A minibinder against a Nocardioides Hpt domain-containing protein

The surface this binder covers on the Hpt domain-containing protein from Nocardioides is mostly helical: a hydrophobic patch rich in phenylalanine, bordered by a short loop and several charged side chains. The 74-residue binder lays two helices and its N-terminal tail across it. All structures and binding outcomes here are computed predictions, not measurements.

Target sequence: MSAVDATCLERLAHDVSSLPFVVAFVEKYDRLLPERVRRVVGHIAEGDLDQALDAVLSLRVSSTFVGAQELVELSRRVEDHLRTGDLVGAALRAALIHEAAQRTQRALTAFVSELRVTS

Starting binder: MDEGLSSEGMKAFVSRFIREAKESGLSSDSIIELLEEILEVVEEIPKNSDSSSARKAFFDLLYFYRRLVRELRR

This is the structural model for those sequences.
Amino acid sequence: MSAVDATCLERLAHDVSSLPFVVAFVEKYDRLLPERVRRVVGHIAEGDLDQALDAVLSLRVSSTFVGAQELVELSRRVEDHLRTGDLVGAALRAALIHEAAQRTQRALTAFVSELRVTS
Amino acid sequence: MDEGLSSEGMKAFVSRFIREAKESGLSSDSIIELLEEILEVVEEIPKNSDSSSARKAFFDLLYFYRRLVRELRR
Repeated sequence: MSAVDATCLERLAHDVSSLPFVVAFVEKYDRLLPERVRRVVGHIAEGDLDQALDAVLSLRVSSTFVGAQELVELSRRVEDHLRTGDLVGAALRAALIHEAAQRTQRALTAFVSELRVTS
Repeated sequence: MDEGLSSEGMKAFVSRFIREAKESGLSSDSIIELLEEILEVVEEIPKNSDSSSARKAFFDLLYFYRRLVRELRR
């Protein structure tokens, strides 16, 4: 599974008739991603189940719409643990999120760079 | 190519976004926050292009956003 499904971003560009929107949307996501990850990890570490669940849902939903499929899958696994009150399991899965976010950011940077070259 | 940001396309995208967020159980406050992020992206596009379509899309979305916030807070 690649970190990002570029077809998702291509479909979005078609649907809204704007490549500049997609570039700006990806860049906004990219800027906000470290804080979203930090909130997931932090709330799990503090044992704040409701806030951790809301944080991981925000991460999963935003990741869905940029095609960040690796983060979507990891977020879903953390979500499952939180819904059963399994903070240990949630923490173990959440420990994988930092590196997945880095892979996602690199893939999104490559996507934007390819658009600049081919335009 | 950028032939003009589509108001109808953006509304459809935002509607899918809201539906996914609500079905996932995300809080109304967090959904509103994500919506505001999308609005901020659209607002900034006219600054970098002479595009009346992007300006129209922003104002159409702002009207749509206000309705959605009212519904989410019910």

Each design is built on the best so far, the parent sequence. Changes are always in the binder, and the residues they touch belong to the target.

The first design is L5I+F13K+L26Y. In the parent, L5 rests on target V16, S18 and F21, F13 sits among L12, F21, F25 and F65, and L26 lies against D54, L57 and S58. The model estimates that binding is greatly diminished. No reliable pose emerges. Burying a lysine among aromatic rings is a plausible cause, though the three changes cannot be separated.

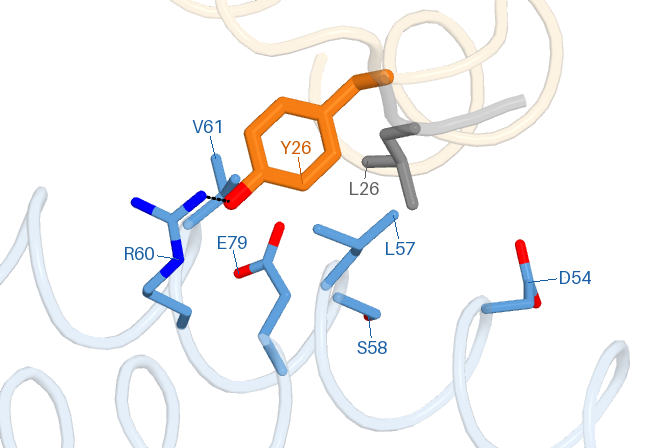
L26Y near target D54, L57 and S58, with the old side chain gray, the new one orange and target residues blue. These views use one predicted model apiece and draw its polar contacts as dashes; some don't hold up in repeat predictions, and the text doesn't count them.

D2L replaces a tail aspartate that touches target P20. It seems not to matter for predicted binding, and the parent stays. The leucine only grazes target S18 and L19, probably burying too little surface to count.

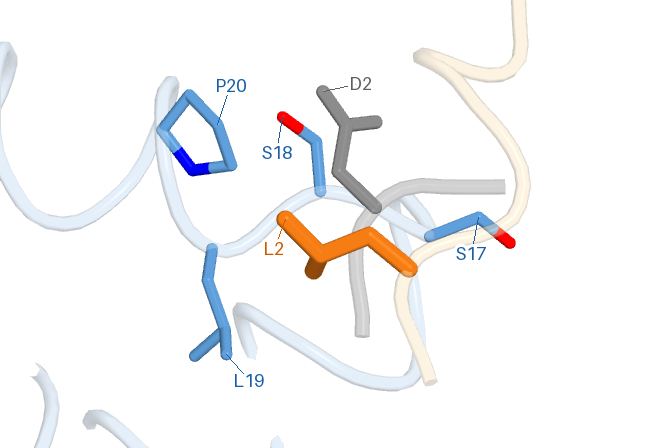
D2L beside target S17, S18, L19 and P20.

V42A trims a valine in the second helix that leans on target F21. The modelled interface is likely better than the parent's, and V42A is carried forward. The alanine hardly reaches F21, while binder I45 gains target P20 and binder L5 loses S18. A smaller side chain may let the helix settle more comfortably.

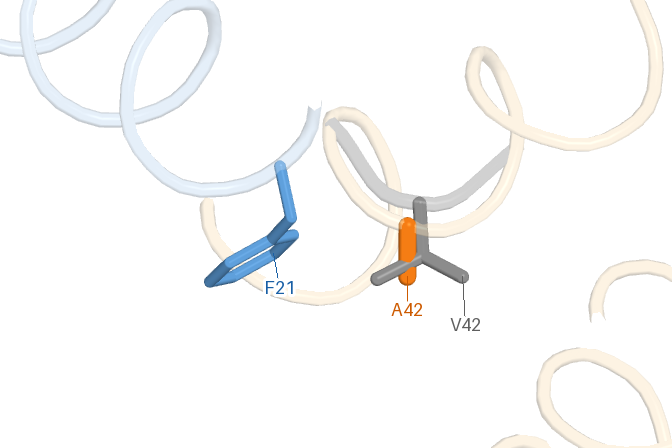
V42A beside target F21.

Next comes D2L+E37D+I38V. Binder D2 now has no stable partner, E37 lies along target K28 and L32 and forms a salt bridge with R36, and I38 brushes F21 and F25. Estimated binding is essentially unchanged, so none is kept. L2 nestles against target A13 and S17 through L19, with a backbone hydrogen bond to L19. D37 keeps the salt bridge but loses L32, and V38 meets both rings more fully. Gains and losses may cancel.

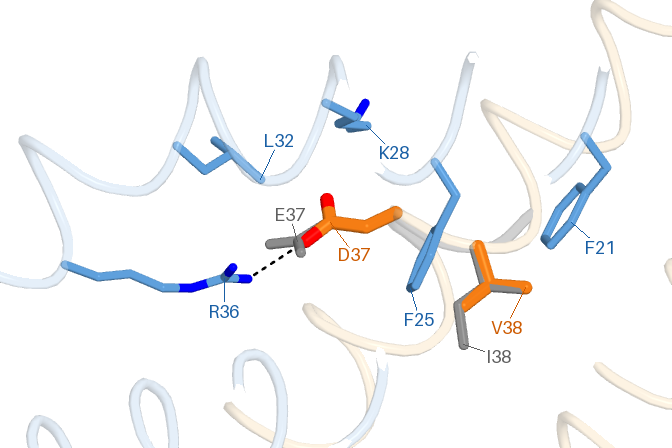
E37D and I38V with target F21, F25, K28, L32 and R36.

L5V+M10V+F13A shrinks three hydrophobic residues: L5 and M10, both on target V16 and F21, and F13 in the aromatic patch. This seems to hurt predicted binding. Both valines still reach F21, but binder A13 only skims L12 and F65, and binder R16 and E20 come off F65. Vacating the ring's space is the likeliest cost, although F13A is not tested alone.

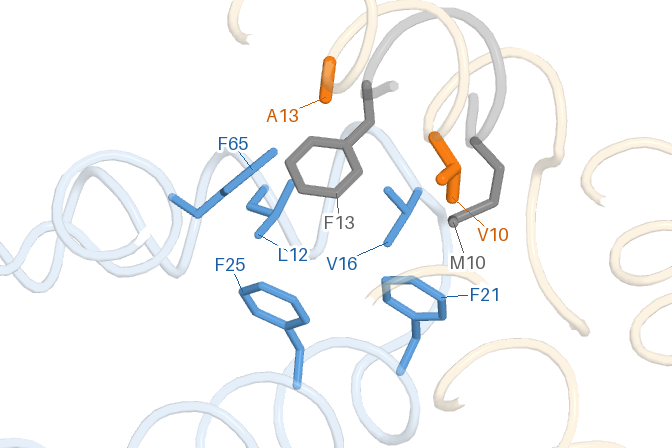
F13A and M10V with target L12, V16, F21, F25 and F65.

In G9Y+E20L+V41F, the old glycine just reaches target D15 and V16, E20 pairs with R60 and touches F65, and V41 fits among F21, A24, F25 and K28. The computed interface is likely far worse than the parent's. The binder cannot be placed with confidence, so there are no contacts to read. Two new rings in close quarters could be holding the helices off the surface.

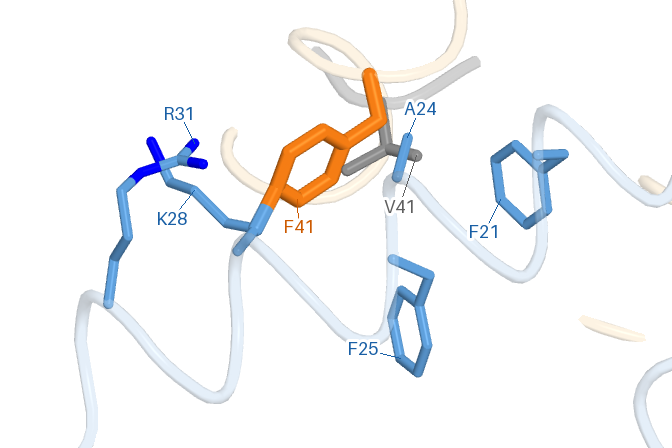
V41F among target F21, A24, F25 and K28.

E20Q+E40I+V41A removes the charges that pair with target R60 and K28, respectively, and shortens that same valine. The model estimates no real change in binding, and the parent stands. Q20 keeps target F65, I40 grazes K28, and A41 holds F21, A24 and F25. Binder I38 and A42 close in on F21, so either packing compensates or the two salt bridges are worth little.

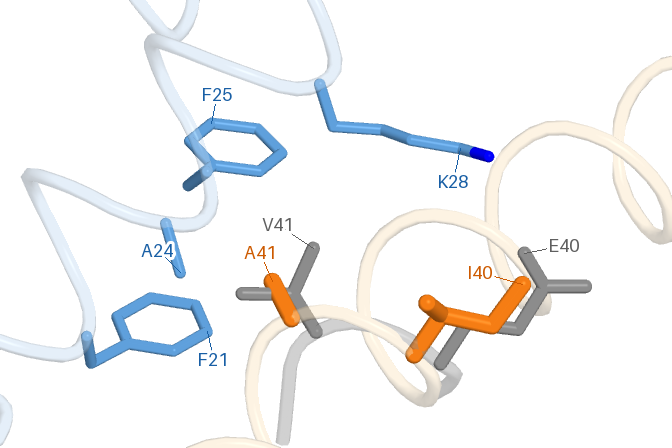
V41A and E40I with target F21, A24, F25 and K28.

A42M puts a long side chain where alanine scarcely meets target F21. It appears to weaken predicted binding, so alanine stays. The methionine does pack against F21, and the contacts alone do not explain the loss. With alanine ahead of both valine and methionine, I infer that this position prefers little bulk.

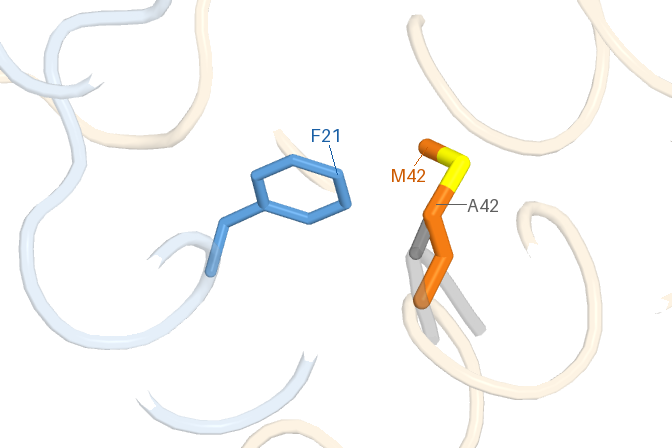
A42M beside target F21.

D2L+E3N+F17V changes two tail acids with no lasting target contact and a first-helix phenylalanine lying on target V61 and F65. The predicted interface is likely better, and this becomes the parent sequence. L2 covers target A13, H14, S17, S18 and L19 and bonds to the L19 backbone, while N3 brushes S17 and P20. Binder V17 keeps F65, and binder E20 picks up V61. It is tempting to credit the anchored tail, but D2L gave no gain in two earlier designs, one with nearly these contacts. The benefit may need the other changes or come from them.

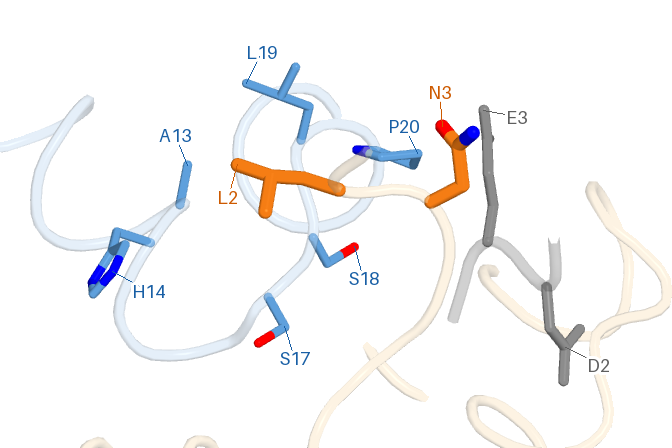
D2L and E3N near target A13, H14 and S17 through P20, with the old binder laid onto the new pose.

E20A removes the glutamate that pairs with target R60 and touches V61 and F65. Estimated binding does not appreciably move, and E20 is retained. The alanine keeps only F65, binder R16 leaves that ring, and binder S24 loses its hydrogen bond to R60. Polar contacts at an interface's edge compete with water, which may be why these are dispensable.

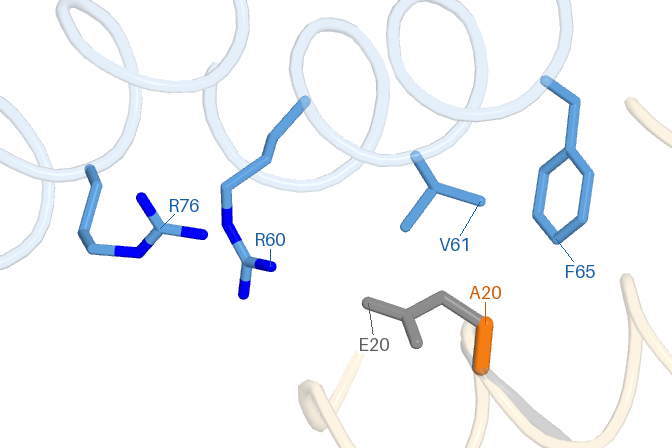
E20A with target R60, V61 and F65.

E37D, now alone, shortens the acid that spans target K28, L32 and R36. It seems to make no difference to predicted binding and is not adopted. Aspartate still reaches K28 and pairs with R36, suggesting that the lost L32 contact contributes little.

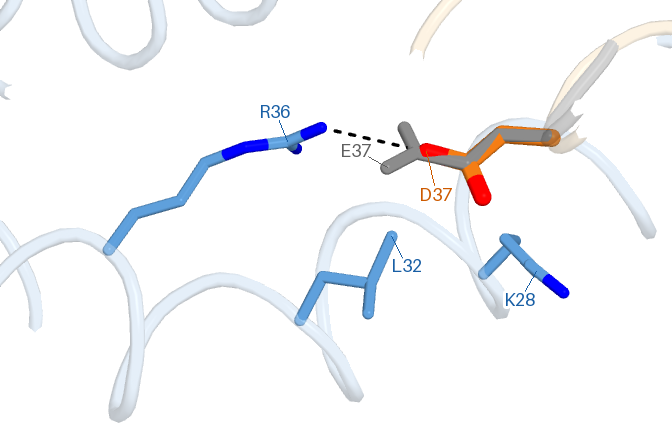
E37D with target K28, L32 and R36.

M10L swaps the methionine on target V16 and F21 for a branched side chain. The modelled interface is likely equal to the parent's, which stays. Leucine gives up V16 but holds F21, and a hydrophobic group against that ring may be enough.

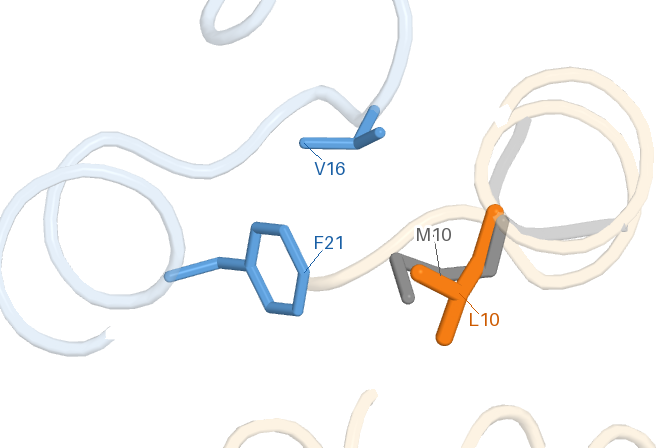
M10L beside target V16 and F21.

L2T+L5N+S24P changes L2, spread over the target's short loop and its neighbours, L5, on V16 and F21, and S24, which hydrogen-bonds to R60 and R83. The model estimates diminished binding. Neither T2 nor N5 holds a stable contact, and binder G4 and S6 lose their backbone hydrogen bonds to S18 and V16. P24 keeps the R83 bond and touches L57. The more polar tail seems to let go, though proline in a helix could also contribute.

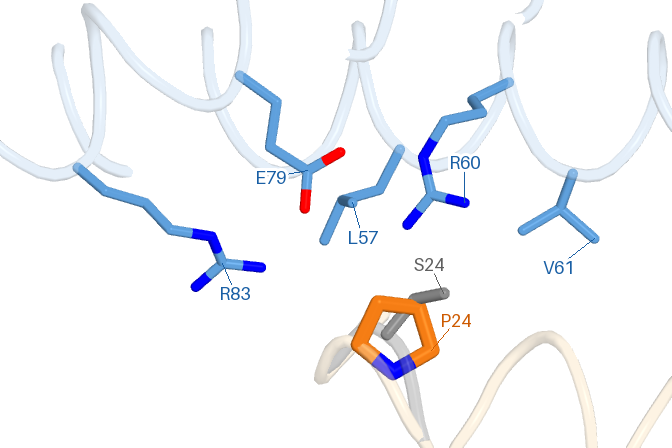
S24P with target L57, R60 and R83.

S6Y+G9W+I45Y introduces three aromatics. In the parent, S6 touches target V16 and bonds to its backbone, G9 skims D15 and V16, and I45 rests on P20 and F21. The combination seems to hurt predicted binding badly. Y6 touches V16 without the hydrogen bond, W9 presses on D15 and V16, and Y45 loses F21. Binder L2 also loses S17, S18 and its bond to L19. The added bulk probably displaces the tail, but no single change can be blamed.

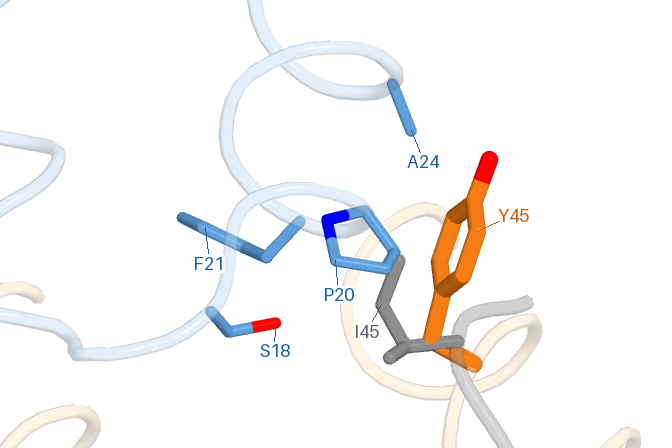
I45Y with target S18, P20, F21 and A24.

V41S places a small polar residue where valine meets target F21, A24, F25 and K28. The computed interface is likely on a par with the parent's, and valine stays. Serine keeps all but K28. Elsewhere, binder L34 gains S62, I38 gains F21 and G4 bonds to S17, while binder L5 loses V16 and F21 and R16 loses F65. As with alanine here, modest repacking may absorb the smaller side chain.

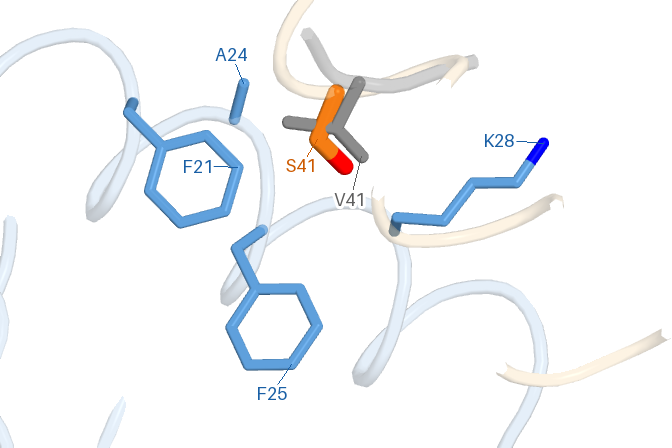
V41S among target F21, A24, F25 and K28.

R16Y replaces an arginine that pairs with target D15 and lies on F65. The model estimates about the same binding, so the parent is kept. Tyrosine holds F65 without the salt bridge, binder E20 loses R60 and V61, and binder L26 loses D54. Again the peripheral charge pairs look inexpensive to break.

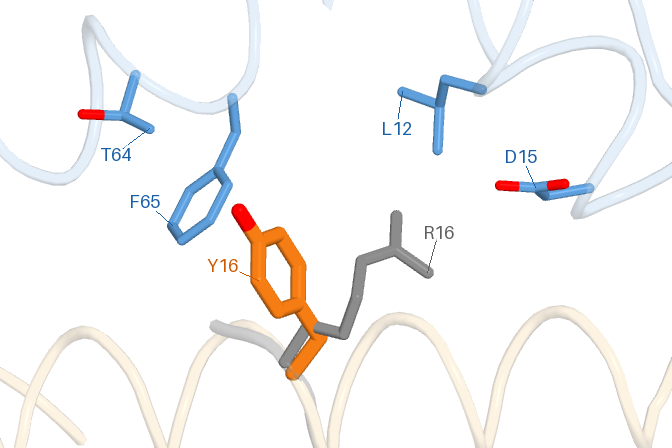
R16Y with target L12, D15, T64 and F65.

S24F puts a ring at the end of the first helix, where serine hydrogen-bonds to target R60 and R83. It seems immaterial to predicted binding and is not taken up. Phenylalanine lies against R60 and V61 and keeps the backbone bond to R83, while binder E20 loses R60 and V61. One set of contacts apparently substitutes for another.

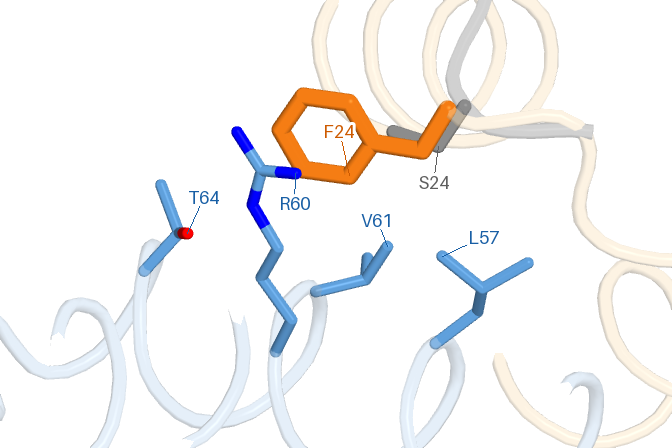
S24F with target L57, R60, V61 and T64.

The best design overall is the starting binder with D2L+E3N+F17V+V42A. It is predicted to bind better than the start, and its interface is modelled with confidence.

Final binder: MLNGLSSEGMKAFVSRVIREAKESGLSSDSIIELLEEILEVAEEIPKNSDSSSARKAFFDLLYFYRRLVRELRR

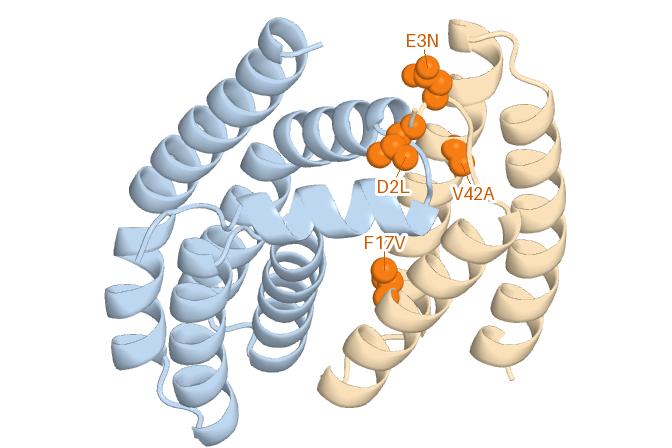
The final complex, with the target pale blue, the binder pale orange and the side chains changed from the start as orange spheres.

The predictions favor a binder that covers target F21, F25 and F65 with well-fitted hydrophobic side chains. Binder F13 touches all three, and both designs that replace it fare worse, albeit with other changes alongside. Binder M10, V41 and I45 surround target F21, with leucine tolerated at 10 and smaller residues at 41. Alanine is preferred at binder position 42, the only gain traced to a single change, and valine suffices at 17. In the tail, the favored arrangement has leucines at 2 and 5, with backbone hydrogen bonds from binder positions 2, 4 and 6 to target L19, S18 and V16.

At the rim, the salt bridges from binder positions 16, 20 and 40 appear negotiable, either acid serves at 37, and position 24 accepts serine or phenylalanine. Binder L26, S27 and S30 meet the region around target D54, but their individual worth is untested. The predictions argue against bulk at binder position 42 and, on the weaker evidence of combined changes, against a charged or tiny residue at 13, polar replacements for the tail leucines, and large aromatics at 6, 9, 41 and 45.